# Designing a minibinder against acylphosphatase

The target was a bacterial acylphosphatase.

Target sequence: MTRRARVAADHRPEAVPNSTDEKNLSVPVRAYRVTGRVQGVGFRWFTSRAAKELGVSGTVYNHSDGSVRVHARGALALLDQLETIIARGPVAGKVEAVERVEPSQTVKADGFRIQRTP

Starting binder sequence: SEEERKRLEEIYEFFETTVELLEDEVKAKGETEEQRELMKKAKDLLKKIKKVKDPKEKLKLLKELGRVAKKIGKSIGDDDFSNFINAELN

All structures and binding outcomes described here were predicted by computation, not measured.

## 1. F81->L

Binder F81, in helix 4, rested against target W45. Its replacement with leucine was predicted to be severely damaging, and the starting sequence remained the working design. No reliable binding arrangement emerged; the smaller side chain may have supported W45 less well in these surroundings.

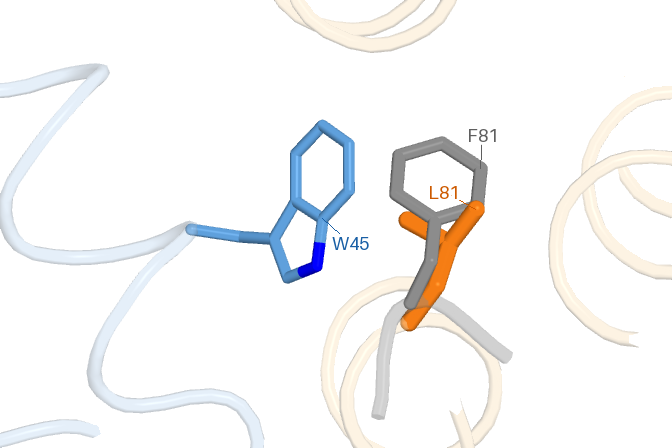
F81->L beside target W45, with the old side chain gray, the new one orange and the target residue blue. In every panel, a dashed line is a polar contact in that particular model; the text follows the consensus of the predictions, so the two can differ.

## 2. E13->R

In binder helix 1, E13 only grazed target R49. The mutant was superior by the score and became the working design. R13 likewise made only marginal contact with R49, so the contacts did not explain the gain.

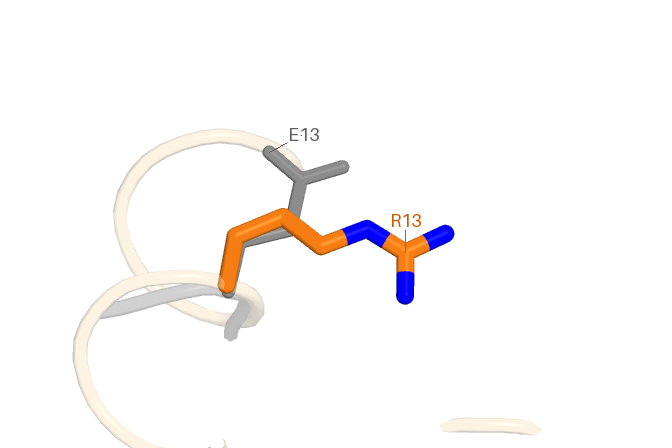
E13->R, with no target residue near enough to draw.

## 3. A28->R and F84->Y

Binder A28 in helix 1 brushed target R113, while F84 in helix 4 lay against target W45, F46 and R49. The calculation strongly disfavored the pair, which was discarded. The mutant could not be placed with confidence, and neither replacement could be blamed individually.

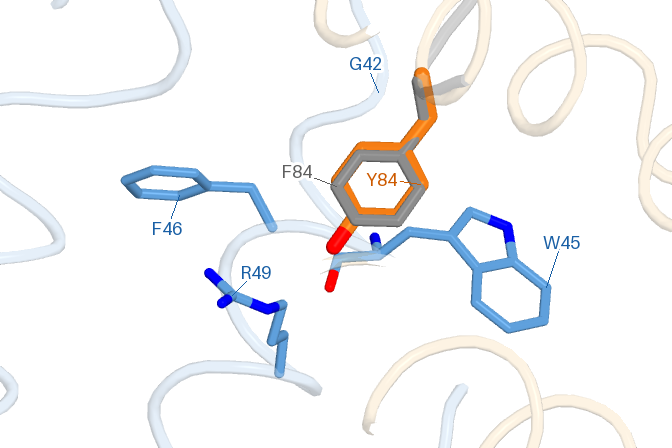
F84->Y, overlaid on the working design's pose, with target G42, W45, F46 and R49.

## 4. N83->A

From helix 4, binder N83 hydrogen-bonded to the backbone of target G40. Alanine was predicted to be tolerated, with essentially no change, and was not adopted. A83 touched target V41, while binder E25 lost a salt bridge to target R113. The new nonpolar contact may have offset the polar losses.

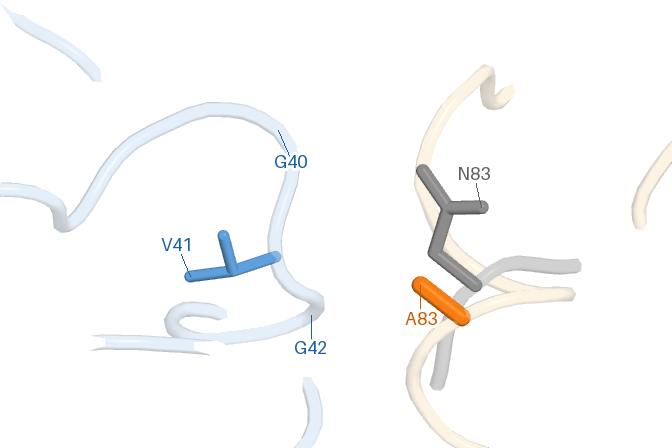
N83->A beside target G40, V41 and G42.

## 5. F81->L

Binder F81, which contacted target W45, was again replaced, now with R13 present. Predicted binding was weaker, and the working design stood. L81 still reached W45, but binder I76 no longer did, and binder T17 and E25 lost their respective packing with target E53 and salt bridge to target R113. Removing the ring perhaps shifted the binder's seating.

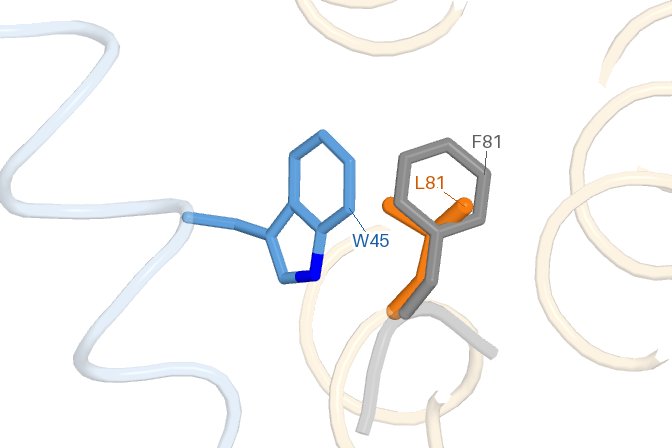
F81->L next to target W45.

## 6. E25->W and F81->Y

Binder E25 in helix 1 touched target W45, paired with R113 and hydrogen-bonded to the I114 backbone; binder F81 also met W45. This mutant was far inferior by the score and was dropped. It gave no dependable complex. Lost polar bonds or added bulk at either position could have been responsible.

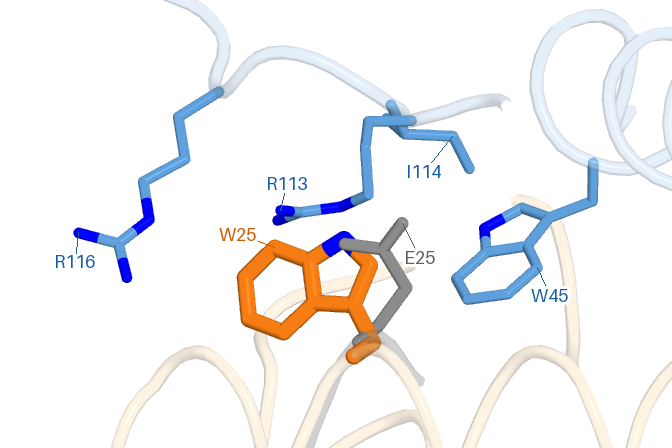
E25->W, superimposed on the working design's pose, with target W45, R113, I114 and R116.

## 7. I76->K and D80->L

Binder I76 in helix 3 leaned on target W45. Binder loop residue D80 contacted target G40 and G42, hydrogen-bonded to the V41 and G42 backbone, and formed a salt bridge with R44. The replacements were predicted to be highly damaging and were rejected. The binder's placement was uncertain. Leucine cannot supply aspartate's polar bonds, a plausible cause, although the lysine may also have contributed.

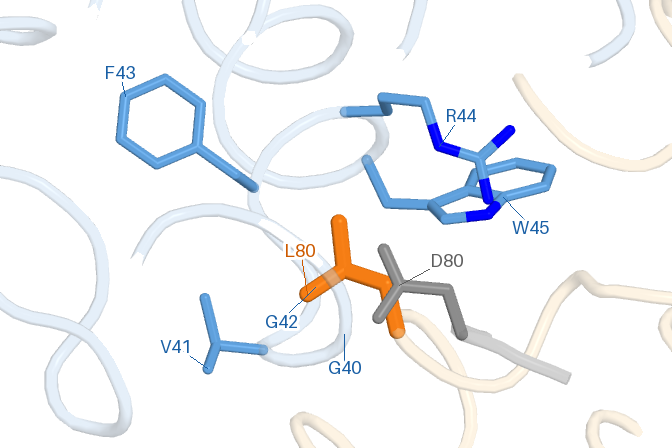
D80->L, overlaid on the working design's pose, with target residues G40 through W45.

## 8. A28->R

Binder A28, in slight contact with target R113, was next replaced alone. The mutant was predicted to bind more weakly, so alanine stayed. R28 merely skimmed target R113 and I114, and binder E25 lost its salt bridge to R113. A new positive charge may have been unwelcome beside that arginine.

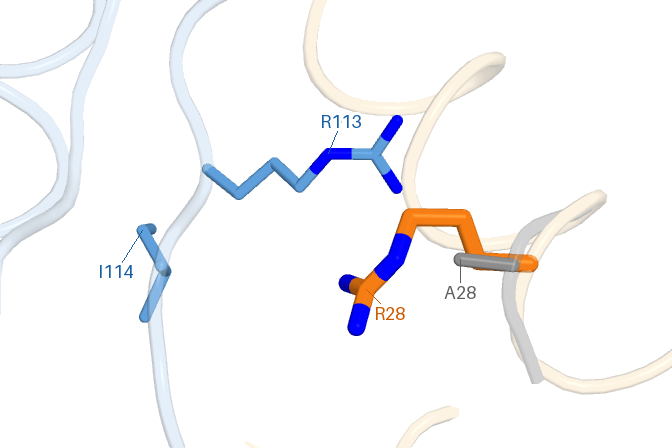
A28->R near target R113 and I114.

## 9. T17->V and E25->P

In helix 1, binder T17 touched target R49 and hydrogen-bonded to E53, while binder E25 engaged target W45, R113 and I114. Predicted binding was much weaker, and neither replacement was kept. V17 retained only R49, P25 scarcely reached W45, and binder D24 lost its salt bridge to target K52. Valine lacks the bonding hydroxyl and proline tends to disrupt helices; either could have mattered.

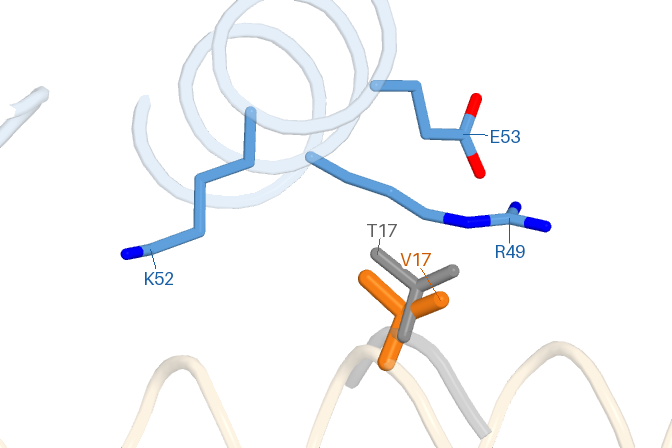
T17->V with target R49, K52 and E53.

## 10. D80->W and F84->Y

Binder D80 held the target's G40–G42 loop and R44, and binder F84 covered target W45, F46 and R49. The combination was heavily disfavored by the calculation and set aside. No trustworthy pose resulted. Exchanging a small carboxylate for a bulky ring was a likely liability, though its effect was not isolated.

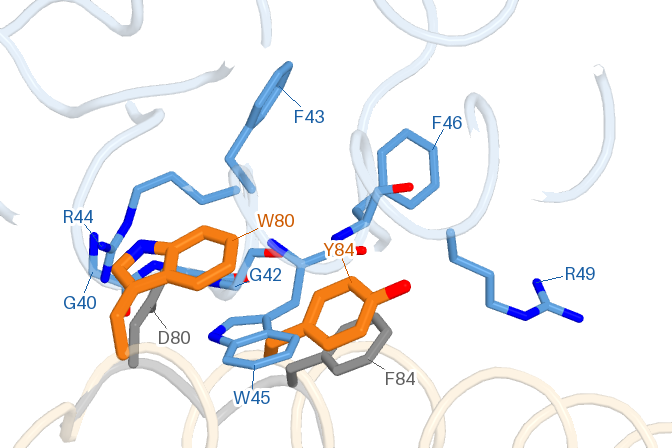
D80->W and F84->Y, laid onto the working design's pose, with target G40 through F46 and R49.

## 11. D24->Y and K29->E

On helix 1, binder D24 formed a salt bridge with target K52, and binder K29 sat near the like charge of target R116. The mutant was inferior by the score and was not retained. Y24 packed against and hydrogen-bonded to target R113, and E29 paired with R116. These gains apparently failed to repay the loss of the K52 bridge and of binder T17's contacts with target E53.

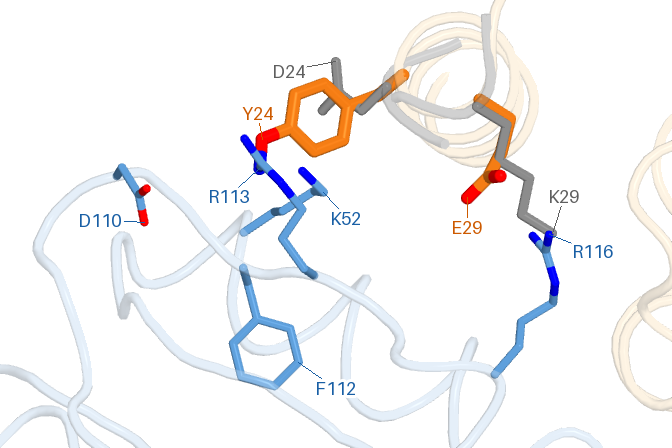
D24->Y and K29->E with target K52, D110, F112, R113 and R116.

## 12. F81->L and N83->A

Binder F81 lay against target W45, and binder N83 bonded to the target G40 backbone. Favored by the calculation, this mutant became the working design. L81 kept W45 and A83 met target V41. Binder D79 gained a salt bridge to target R44, and binder D80 added hydrogen bonds to the backbone of target F43 and R44, although binder T17 and I76 lost some packing. Neither replacement had helped alone; together, the smaller side chains may have let the acidic loop settle closer.

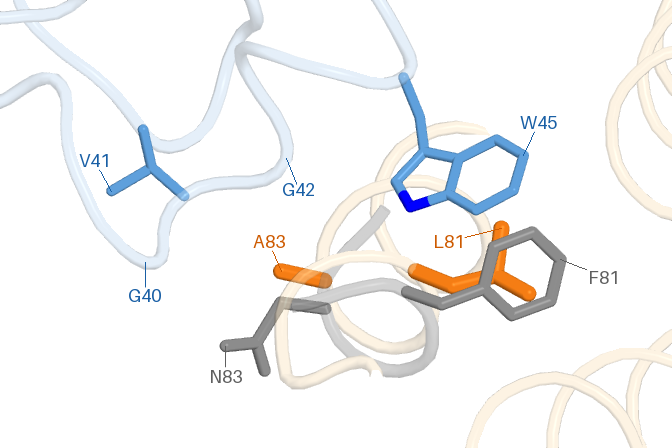
F81->L and N83->A with target G40, V41, G42 and W45.

## 13. E25->N and K29->Y

Binder E25 now touched target W45 and I114 and bonded to the I114 backbone; binder K29 had no consistent partner. The mutant was predicted to bind more weakly and was discarded. N25 preserved the hydrogen bond but not the packing, while Y29 lay against target R116. Asparagine's shorter reach was one possible cause.

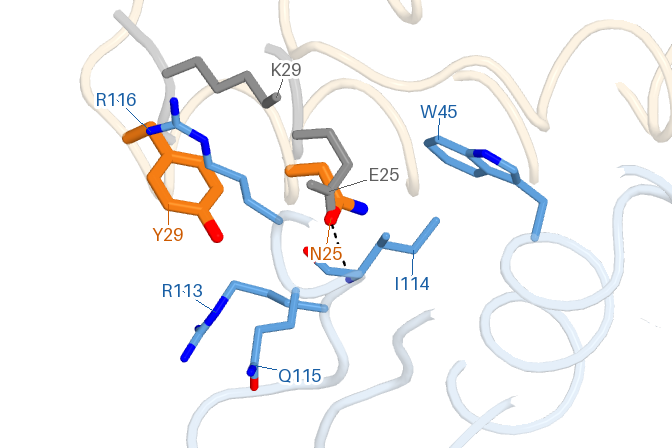
E25->N and K29->Y with target W45 and R113 through R116.

## 14. D80->E

Binder D80 hydrogen-bonded along the target backbone from V41 to R44, paired with R44 and touched W45. Glutamate was predicted to be very damaging, so aspartate remained. E80 kept the salt bridge, but its hydrogen bonds now went to target N62 and the G40, G42 and F43 backbone. Binder A83 lost target V41, and binder E25 lost W45. The extra methylene probably displaced a closely fitted loop.

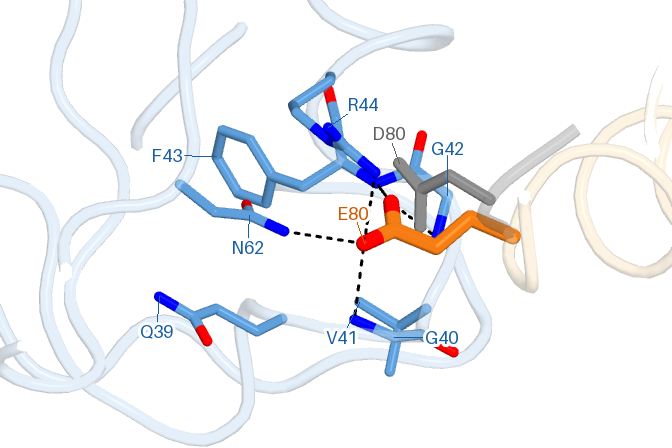
D80->E with target Q39 through R44 and N62.

## 15. F84->L

Binder F84 spanned target W45, F46 and R49. With leucine, predicted binding was far weaker, leaving the working design unchanged. L84 reached W45 and F46 but not R49, and binder D80 lost its backbone bonds to target V41 and G42. A ring seemed necessary to fill this site and steady the neighboring loop.

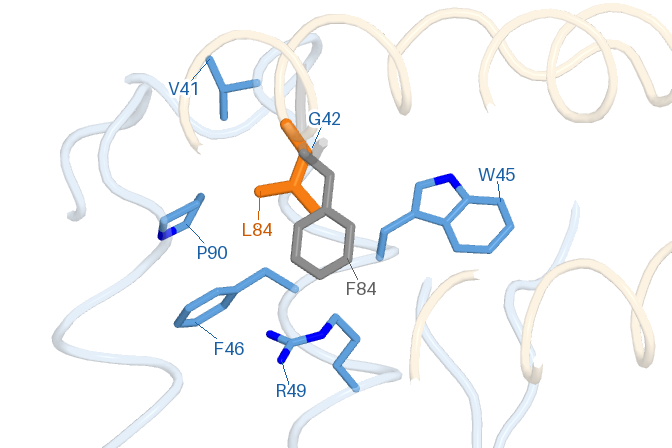
F84->L with target V41, G42, W45, F46, R49 and P90.

## 16. F14->H and F84->Y

Binder F14 in helix 1 and F84 both pressed against target R49, with F84 also touching target W45 and F46. The pair was predicted to be advantageous and was carried forward. H14 and Y84 each hydrogen-bonded to R49, and Y84 packed against target G42, W45 and F46. Binder T17 and T18 gained packing with target E53 and W45, respectively, while binder E25 traded W45 and I114 for a salt bridge to target R116. Polar rings plausibly suited the arginine, but Y84 had also appeared in disfavored pairs, so its value may have depended on its neighbors.

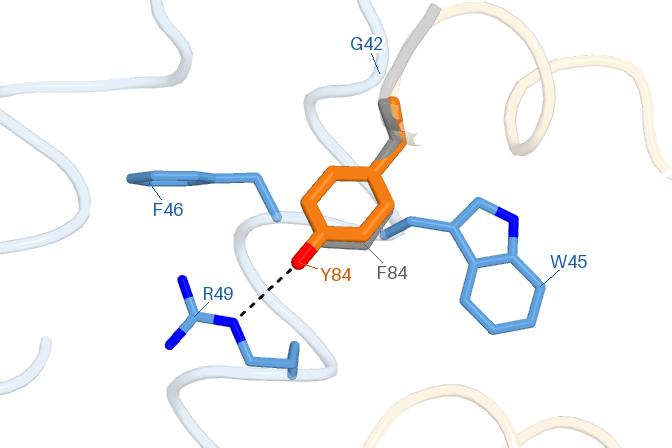
F84->Y with target G42, W45, F46 and R49.

## The resulting design and the target's preferences

The best design carried E13->R, F14->H, F81->L, N83->A and F84->Y, and was far superior to the start by the score.

Final binder sequence: SEEERKRLEEIYRHFETTVELLEDEVKAKGETEEQRELMKKAKDLLKKIKKVKDPKEKLKLLKELGRVAKKIGKSIGDDDLSAYINAELN

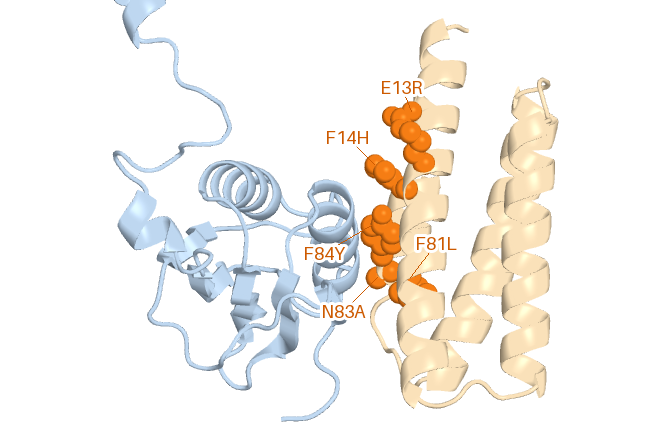
The final complex, with the target pale blue, the binder pale orange and side chains differing from the start as orange spheres.

The predictions favored a binder that surrounded target W45 with largely nonpolar side chains, here L21, L22, L81 and Y84. Leucine at binder position 81 helped only alongside A83. They also favored an acidic binder loop at 78–80, particularly a short aspartate at 80 against the target backbone and R44.

Along the target helix, the preferred design met R49 with hydrogen-bonding rings at binder positions 14 and 84, K52 with binder E20 and D24, and E53 with binder T17. The calculations disfavored lengthening binder D80, shrinking position 84 to leucine and placing arginine at 28, as well as pairs that made position 80 hydrophobic or removed the acid at 24 or 25.